# Editing a nanobody against an Alkalibacterium UPF0178 protein

The starting design was a 124-residue nanobody that sat against a helical, largely acidic stretch near the C-terminus of its target, the UPF0178 protein SAMN04488099_10371 from Alkalibacterium. All structures and binding outcomes here were computed, and none was measured.

Target sequence: MKILVDADACPKKETIIAEAQNYQIEVLLVSSISHYSTKELPDGIERIWVDKGCDQADFKIMKLAYPNDIVVTQDYGLASMLLPKRCRVLHHEGYEYTERIIQKLVDGRHISAAMRRSNMNKSRVKSLNPFADEQQYAFDDLLRQVIDEQLDETERVEN

Starting nanobody: QVQLQESGGGLVQAGGSLRLSCTVSGRNFGLGALGWFRQAAGKGREFVAAMLWLNGSTYHTDSVKGRFTISKDSAKNTMYLQMNSLKPEDTAVYYCAHASYSRRYFSESRFDNWGQGTQVTVSS

Backbone model:
Amino acid sequence: MKILVDADACPKKETIIAEAQNYQIEVLLVSSISHYSTKELPDGIERIWVDKGCDQADFKIMKLAYPNDIVVTQDYGLASMLLPKRCRVLHHEGYEYTERIIQKLVDGRHISAAMRRSNMNKSRVKSLNPFADEQQYAFDDLLRQVIDEQLDETERVEN
Amino acid sequence: QVQLQESGGGLVQAGGSLRLSCTVSGRNFGLGALGWFRQAAGKGREFVAAMLWLNGSTYHTDSVKGRFTISKDSAKNTMYLQMNSLKPEDTAVYYCAHASYSRRYFSESRFDNWGQGTQVTVSS
Repeated sequence: MKILVDADACPKKETIIAEAQNYQIEVLLVSSISHYSTKELPDGIERIWVDKGCDQADFKIMKLAYPNDIVVTQDYGLASMLLPKRCRVLHHEGYEYTERIIQKLVDGRHISAAMRRSNMNKSRVKSLNPFADEQQYAFDDLLRQVIDEQLDETERVEN
Repeated sequence: QVQLQESGGGLVQAGGSLRLSCTVSGRNFGLGALGWFRQAAGKGREFVAAMLWLNGSTYHTDSVKGRFTISKDSAKNTMYLQMNSLKPEDTAVYYCAHASYSRRYFSESRFDNWGQGTQVTVSS
């Protein structure tokens, strides 16, 4: 079990690294080569470089992710592809993507398109938040909870 | 900080069914675990069932496995215990509880927030 991070868009990388070190689990930071750095990383933390361009990090994360892995991303398109792989997918603002959340995002896009065709006020569409009905947690608390749950799943399978 | 309120207890004949509800509030009730415990007269509180709110995993003690089902309604912030095929030995005060720790060891000492309890009485 490992953590994959869509690193260019994630402001919580140091939190993720600190928690992963405490749990002794591997972290893969997937970053665009345009943000290339020679900064040394702690043991168990690896940077994966991808070429510039839309969706290059998403494709790489999809290839590297296995069942029970944890993925941190703000991209709900990536989340919708990872959930069927039985990954846990977290948003850095303290939410978890679920099938229900993904469905709200799909429904919201249909509503927004209909409102644009009817010339309705577009500012109301911007305020739709798929997490509006969800409990927001501090990201470090959520991450620890999910790691604990995934470690329990790994132990159950190995027995 | 996490607050819990049980409801749905009562008197039922052996073989009958009853559904308990636990309404939960507080910012972090969805982290850790939510559990059902019961206490028969003159005995300590014993674990009945638990769930992890985030992933939906459920756990039951052996004596209720197959008869009791734990579930949730996220929109109402409510956990349920559906109790079927009730026996006189199921008579107890039932408590819901919250633990900020999510690992699957569900001892009473790990739960730090408790409801007031609801009486379930199963007549023979």

Residues are numbered sequentially along each chain, without an antibody numbering scheme.

All three of the nanobody's binding loops reached the target. In CDR1, Leu31 rested against the target's Tyr137, Asp141 and Gln145, and the backbone of Gly32 hydrogen-bonded to Gln145. In CDR2, Leu54 also lay against Gln145, while Leu52 and Asn55 met the target's Glu149, the asparagine through a hydrogen bond. In CDR3, Arg103 lay along the target's Asp148 and Asp152 and formed salt bridges with Asp152 and Glu155. Its neighbor Arg104 sat close to another positive charge, the target's Arg156.

Each step below was made on, and compared with, the best design up to that point, called the reference. The starting design was the first reference.

## CDR2, CDR1 and the acidic helix

Step 1 was Leu52Tyr, which raised predicted affinity over the starting design. The binder's leucine had touched only the target's Glu149. Tyrosine kept that contact and extended to Asp152, lying against it and forming a hydrogen bond. A ring tipped with a hydroxyl plausibly suited this surface because it could both cover acidic side chains and donate a bond to a carboxylate.

The rest of CDR2 adjusted too. Asn55 traded its side-chain hydrogen bond to Glu149 for a backbone one, Ser57 gained a bond to the target's Glu153, and the backbone of Thr58 gained one to Arg156. The Tyr52 design became the reference.

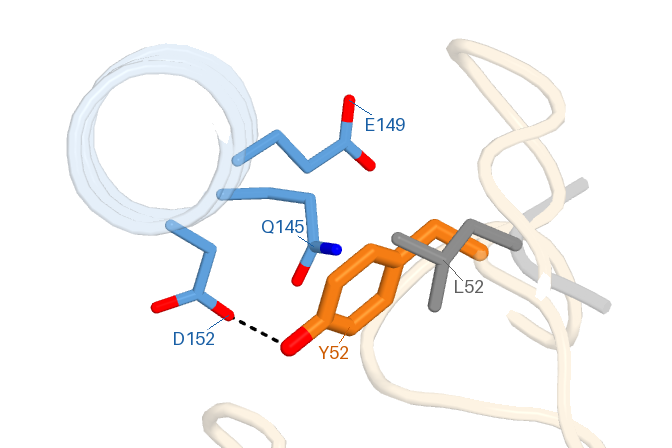
Leu52Tyr beside the target's Gln145, Glu149 and Asp152, with the old side chain in gray, the new one in orange and target residues in blue. These views use one predicted model apiece and draw its polar contacts as dashes; the text goes by what most predictions agree on, which may be fewer bonds.

With Leu31Gln/Leu54Asp, step 2, the binder was expected to grip the target far more loosely than the reference did. Both leucines had rested on the target's Gln145, and Leu31 also on Tyr137 and Asp141. The variant could not be placed reliably, so its contacts were unknown. Losing nonpolar cover and adding a negative charge near an acidic helix were both possible causes, and this step could not separate them.

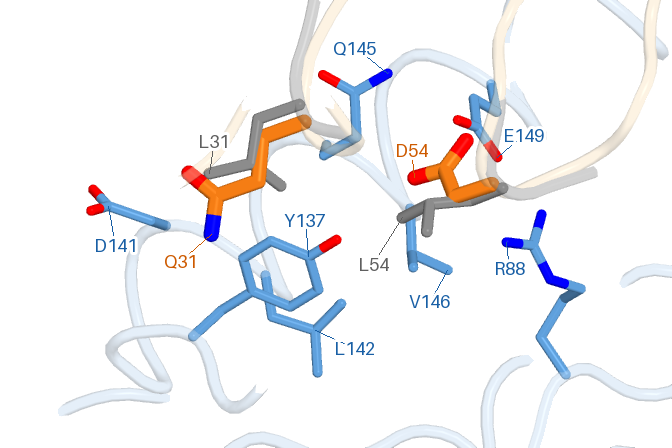
Leu31Gln/Leu54Asp laid onto the earlier design's pose, with target residues including Tyr137, Asp141, Gln145 and Glu149.

Step 3, Tyr52Thr/Asn55Asp, was predicted to be highly detrimental to binding, and it left the binder's position uncertain. Threonine was probably too short to span the target's Glu149 and Asp152 as Tyr52 had. Aspartate put a carboxylate where the binder's Asn55 had met Glu149, inviting repulsion. Either edit, or both, could have been responsible.

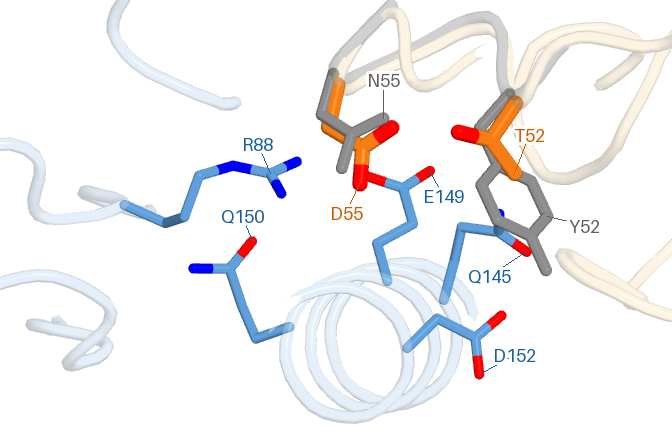
Tyr52Thr/Asn55Asp laid onto the earlier design's pose, near the target's Arg88, Gln145, Glu149, Gln150 and Asp152.

Ser57Lys, in step 4, appeared to impair predicted binding. The CDR2 serine had hydrogen-bonded to the target's Glu153, and the lysine lay against that glutamate and formed a salt bridge. Meanwhile, the binder lost both the Thr58 backbone bond and the Tyr59 contact with the target's Arg156, and Asn55 went back to bonding Glu149 through its side chain. The new charge pair apparently did not pay for the disturbance along the loop, so Ser57 stayed.

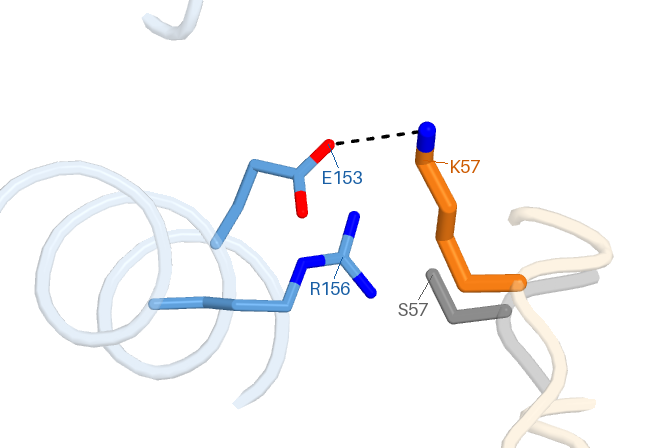
Ser57Lys with the target's Glu153 and Arg156.

The Tyr52Trp variant of step 5 looked, in the prediction, like a far worse binder than the reference. Tyrosine's contacts with the target's Glu149 and Asp152 gave way to no dependable arrangement at all. Tryptophan is also aromatic, but it is wider and carries its hydrogen-bond donor in a different place. Taken with the original leucine, this suggested that the site rewarded tyrosine's particular shape and hydroxyl more than bulk.

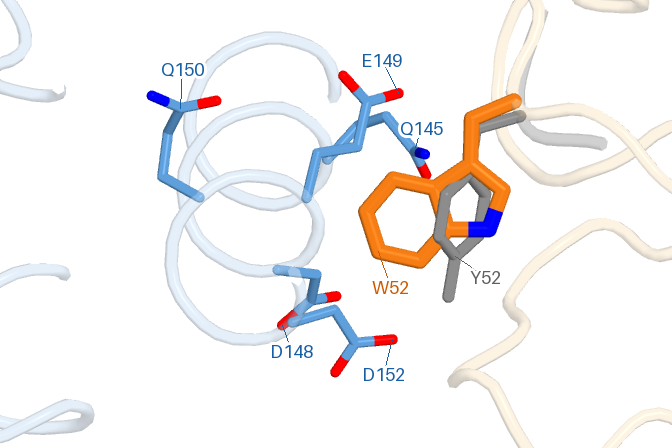
Tyr52Trp among the target's Gln145, Asp148, Glu149, Gln150 and Asp152.

## Close quarters at Gln145 and Glu149

In step 6, the Gly32Val variant lost much of its predicted affinity. The CDR1 glycine had brought its backbone within hydrogen-bonding distance of the target's Gln145, whereas the valine design had no well-defined place on the target. A branched side chain may have crowded that approach, or ruled out a backbone shape that glycine adopts easily.

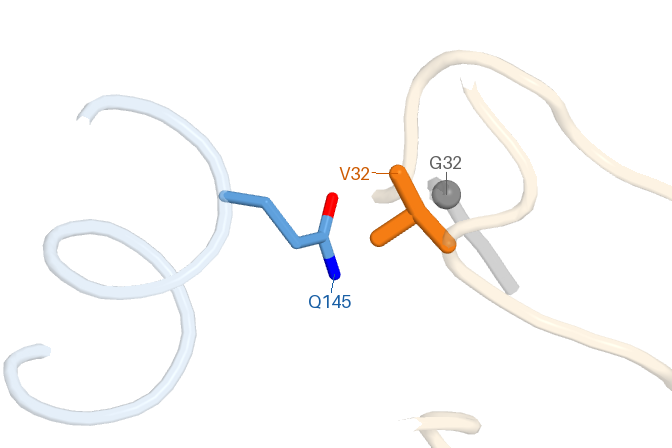
Gly32Val laid onto the earlier design's pose, next to the target's Gln145.

Step 7 was Asn55Ser, which sharply raised predicted affinity relative to the reference. The binder's asparagine had leaned against the target's Glu149 while bonding to it only through the backbone. Serine kept the backbone bond and added one from its hydroxyl. The shorter side chain seemed to let both groups engage the glutamate at once, where asparagine had used one or the other. Ser55 joined Tyr52 in the new reference.

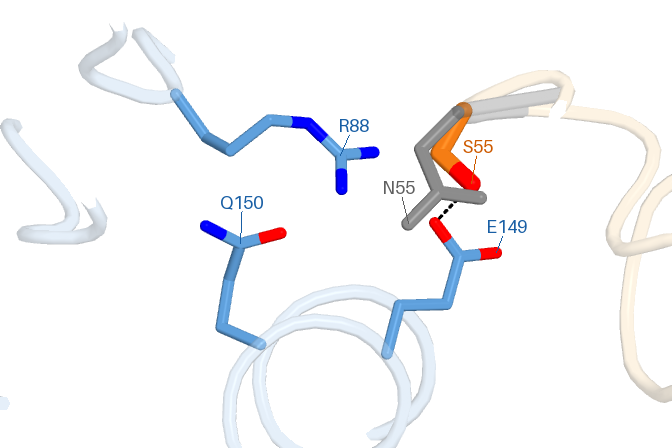
Asn55Ser with the target's Arg88, Glu149 and Gln150.

## CDR3 and the Tyr137 side of the site

With Tyr105Arg, step 8, the binder was expected to hold the target about as tightly as the reference did. Neither the tyrosine nor the arginine at this CDR3 position made a lasting contact with the target. Extra positive charge might seem attractive against an acidic surface, but without a partner it apparently added nothing. The edit was not kept.

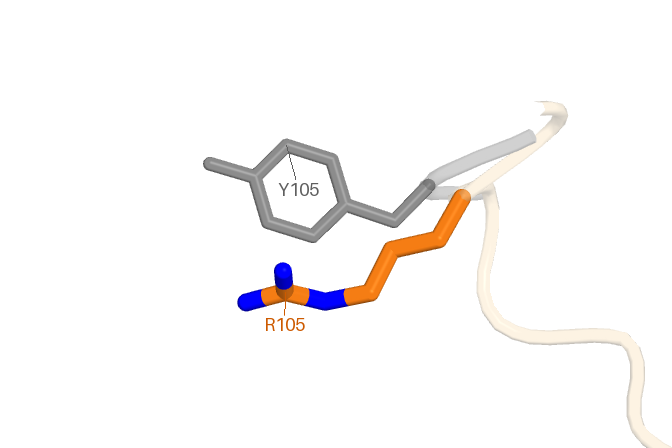
Tyr105Arg, with no target residue close enough to be drawn.

Step 9, Leu31Lys/Arg103Ile, was computed to be severely detrimental to binding. In the reference, the binder's Leu31 lay against the target's Tyr137 and Gln145, while Arg103 ran along Asp148 and Asp152 and paired with the charges of Asp152 and Glu155. No reliable binding arrangement emerged for the variant. Isoleucine could not have made those salt bridges, and lysine brought a charge into a leucine's place, but the share of each in the loss was unknown.

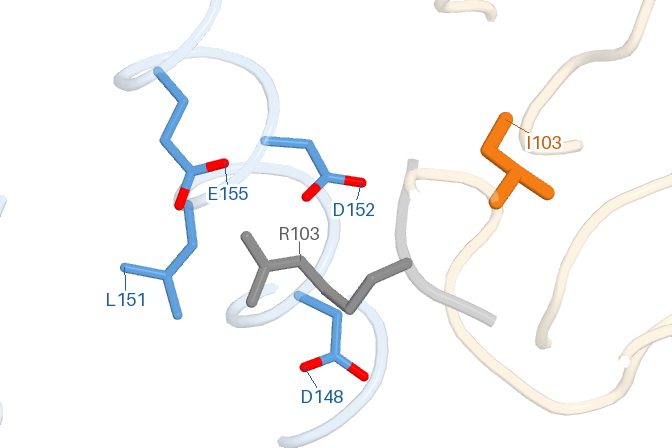
Arg103Ile laid onto the earlier design's pose, facing the target's Asp148, Leu151, Asp152 and Glu155.

Leu54Asn, in step 10, appeared to impair predicted binding severely. The CDR2 leucine had nestled against the target's Tyr137 and Gln145, but asparagine only grazed Tyr137. Next door, the binder's Ser55 lost its backbone bond to Glu149. The two side chains are of similar size, which suggested that the position needed leucine's nonpolar surface, and that a good fit here helped hold the neighboring backbone in place.

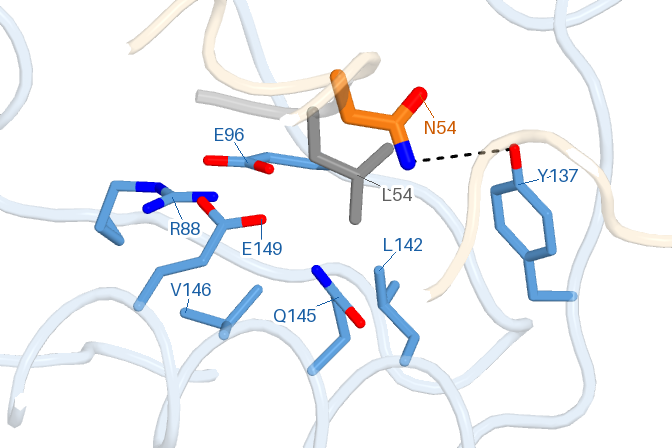
Leu54Asn amid target residues including Tyr137, Leu142, Gln145, Val146 and Glu149.

## CDR2 from Arg156 to Arg88

The Thr58His variant of step 11 was modelled as neither a better nor a worse binder than the reference. Threonine and histidine both hydrogen-bonded to the target's Arg156 through the binder's backbone, which probably explained why the side chain made little difference. The reference kept Thr58.

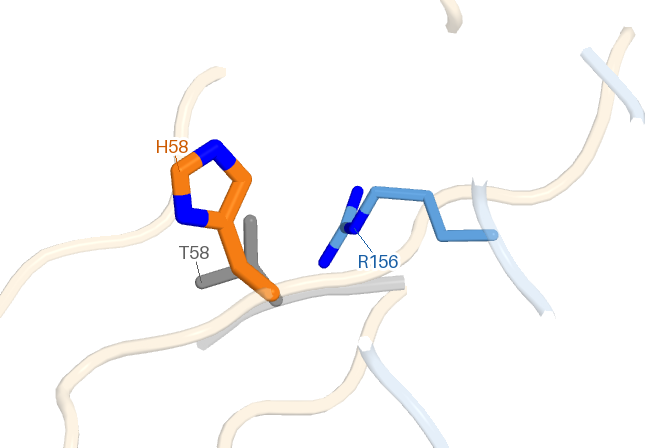
Thr58His beside the target's Arg156.

In step 12, the Ser55Arg/Ser100Pro variant suffered a large loss of predicted affinity. The binder's Arg55 kept the backbone bond to the target's Glu149 but gave up serine's side-chain bond to it. It lay against Arg88, Glu149 and Glu153, hydrogen-bonded to Gln150 and formed a salt bridge with Glu153, at the price of bringing its charge close to that of the target's Arg88.

Position 100, in CDR3, had no sustained target contact as either serine or proline, though proline could have changed the loop's shape. Charge repulsion and loop distortion were both plausible, and the cause could not be pinned on one edit. A richer set of contacts had not meant better predicted binding.

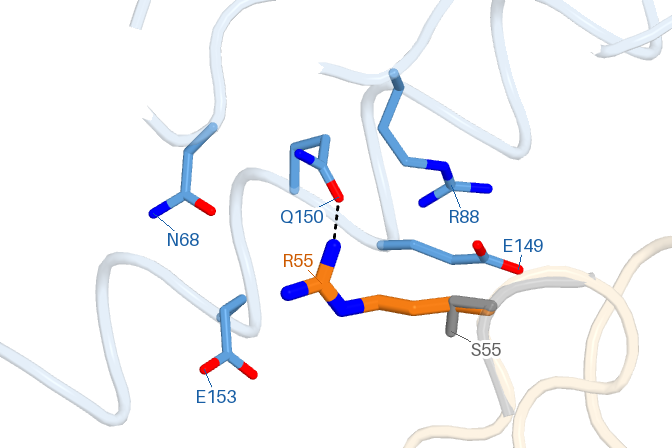
Ser55Arg with the target's Asn68, Arg88, Glu149, Gln150 and Glu153.

## Around Tyr137 and Gln145

Step 13 was Gly30Phe, which greatly lowered predicted affinity against the reference. The CDR1 glycine had only brushed the target's Tyr137. A phenylalanine might in principle have stacked on that ring, but the variant could not be positioned with any certainty. The loop may have lacked room for a side chain here, or depended on glycine's flexibility.

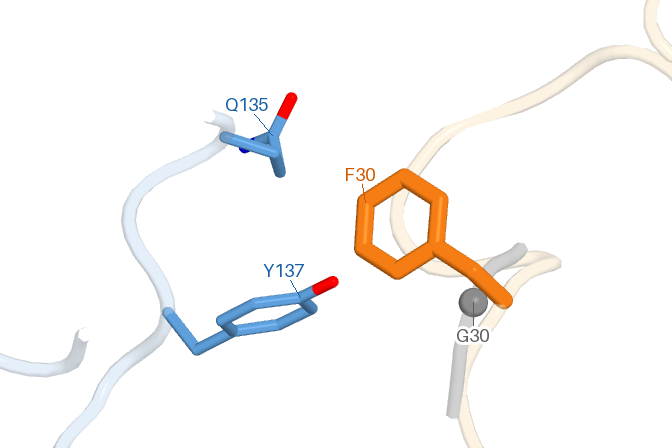
Gly30Phe near the target's Gln135 and Tyr137.

With Leu54Phe, step 14, the binder was expected to grip far more loosely than the reference. Leucine's fit against the target's Tyr137 and Gln145 was replaced by an uncertain placement of the whole nanobody. Phenylalanine is nonpolar too, but larger and flat. Together with the asparagine result, this implied that position 54 was sensitive to shape as well as polarity.

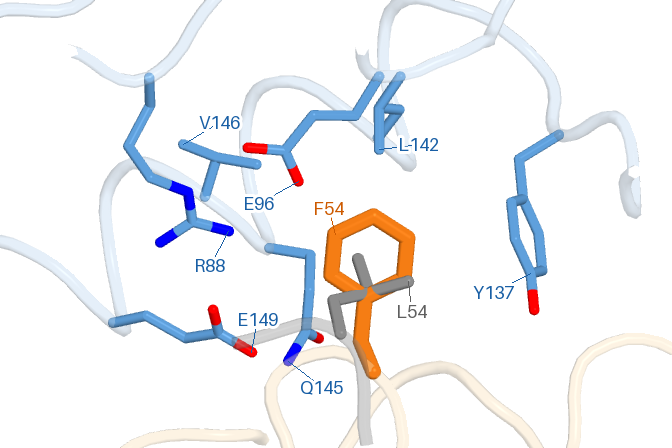
Leu54Phe surrounded by target residues including Arg88, Tyr137, Leu142, Gln145 and Val146.

Step 15, Gly32Tyr/Tyr59Met, was predicted to be strongly detrimental to binding, and no trustworthy contacts could be read from it. It changed both the CDR1 glycine whose backbone bonded to the target's Gln145 and the CDR2 tyrosine that lay against Arg156. The result agreed with the earlier valine at position 32, so replacing the glycine might have been enough. The effect of Met59 alone remained unknown.

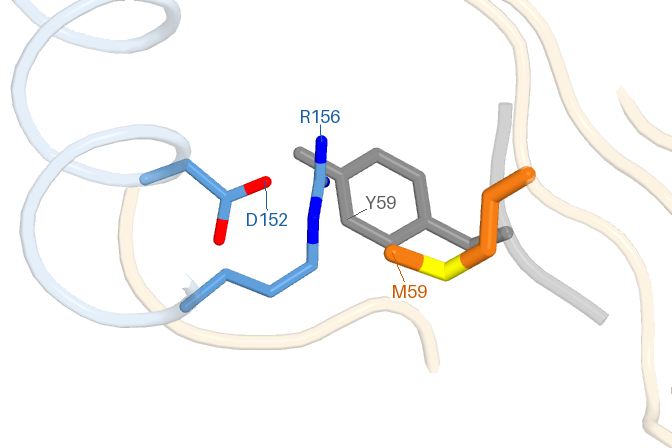
Tyr59Met with the target's Asp152 and Arg156.

Gly30Ser/Leu54Ile, in step 16, appeared to do major harm to predicted binding. The binder's Gly30 had been at the fringe of the target's Tyr137, and Leu54 against Tyr137 and Gln145, but the variant found no convincing seat. Both edits were modest: serine adds little bulk, and isoleucine differs from leucine only in branching nearer the backbone. Both positions had already proved sensitive, so either could have been the cause.

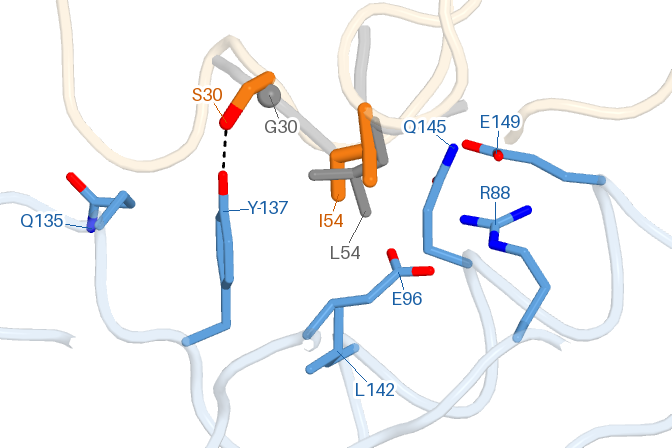
Gly30Ser/Leu54Ile with target residues including Gln135, Tyr137, Leu142, Gln145 and Glu149.

The Leu31Ile variant of step 17 was modelled as a worse binder than the reference. Isoleucine preserved the CDR1 leucine's contacts with the target's Tyr137 and Gln145 and also reached Asp141, so the contacts did not explain the decline. Its earlier branch point may have suited the loop less well. Leu31 stayed.

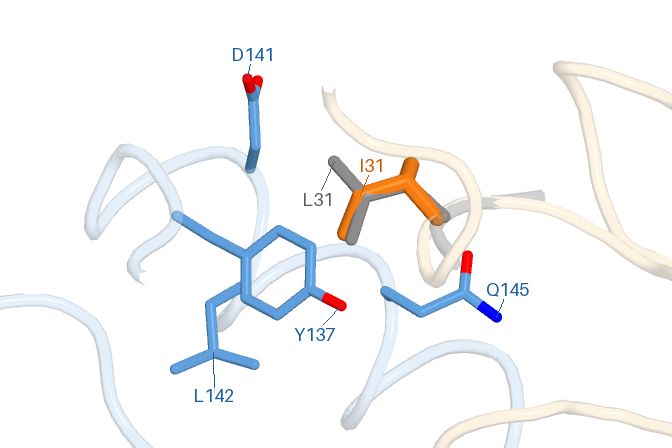
Leu31Ile with the target's Tyr137, Asp141, Leu142 and Gln145.

## CDR3 near Asp148

In step 18, the Tyr101Arg/Phe111Tyr variant gained predicted affinity and became the reference. The binder's Tyr101 had made only glancing contact with the target's Asp148, and Arg101 made no steady contact. Position 111 stayed clear of the target before and after, while the binder's Arg104 lost the backbone bond and close contact it had by then with Asp152. These contacts did not account for the gain. A change in CDR3's shape or a longer-range pull toward the acidic helix was possible, but neither edit could be credited alone.

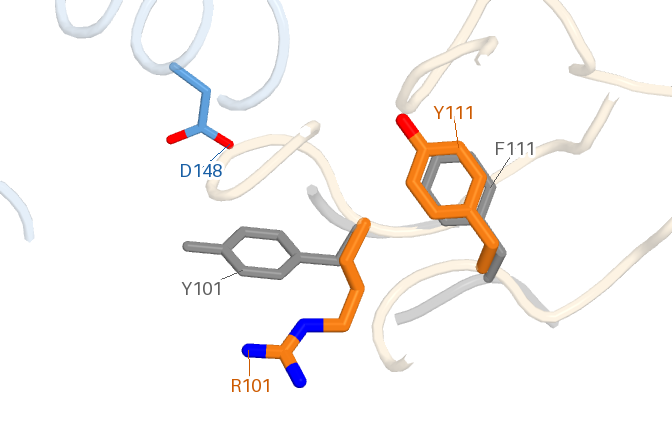
Tyr101Arg/Phe111Tyr with the target's Asp148.

## The resulting nanobody

The best design overall carried Leu52Tyr/Asn55Ser/Tyr101Arg/Phe111Tyr. It was predicted to bind far better than the start, and its interface was modelled with confidence.

Final nanobody: QVQLQESGGGLVQAGGSLRLSCTVSGRNFGLGALGWFRQAAGKGREFVAAMYWLSGSTYHTDSVKGRFTISKDSAKNTMYLQMNSLKPEDTAVYYCAHASRSRRYFSESRYDNWGQGTQVTVSS

Its CDR1 and CDR2 held the contacts with the target's Tyr137, Gln145, Glu149, Asp152 and Arg156, with the binder's Asn28 also resting on Tyr137. In CDR3, Arg103 retained its salt bridges, Ser102 hydrogen-bonded to the target's Asp148, and Tyr105 now lay against Asp152.

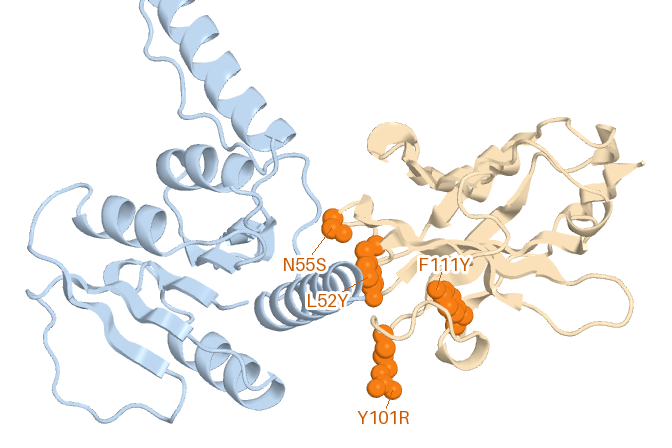
The whole final complex, with the target in pale blue, the binder in pale orange and the side chains that differ from the start as orange spheres.

## What this target wants from a binder

Around the target's Tyr137 and Gln145, the predictions favored leucine at binder positions 31 and 54 and glycine at 30 and 32. Every variant that altered one of these fared worse, even when it swapped leucine for isoleucine.

Along the acidic helix, they favored well-placed hydroxyls: Tyr52 reaching across the target's Glu149 to Asp152, and a compact Ser55 bonding to Glu149 through both side chain and backbone. The binder's Arg103 was well matched to Asp152 and Glu155, although it was never changed alone. Position 58 met the target's Arg156 through its backbone and tolerated histidine, and the Arg101/Tyr111 pair was favored for reasons that remained unclear.

The predictions argued against larger side chains at the two glycines, a polar residue or a ring at 54, and tryptophan at 52. They also cautioned against adding positive charge simply because the target is acidic, since both variants that made a new salt bridge to its Glu153 were predicted to bind more weakly.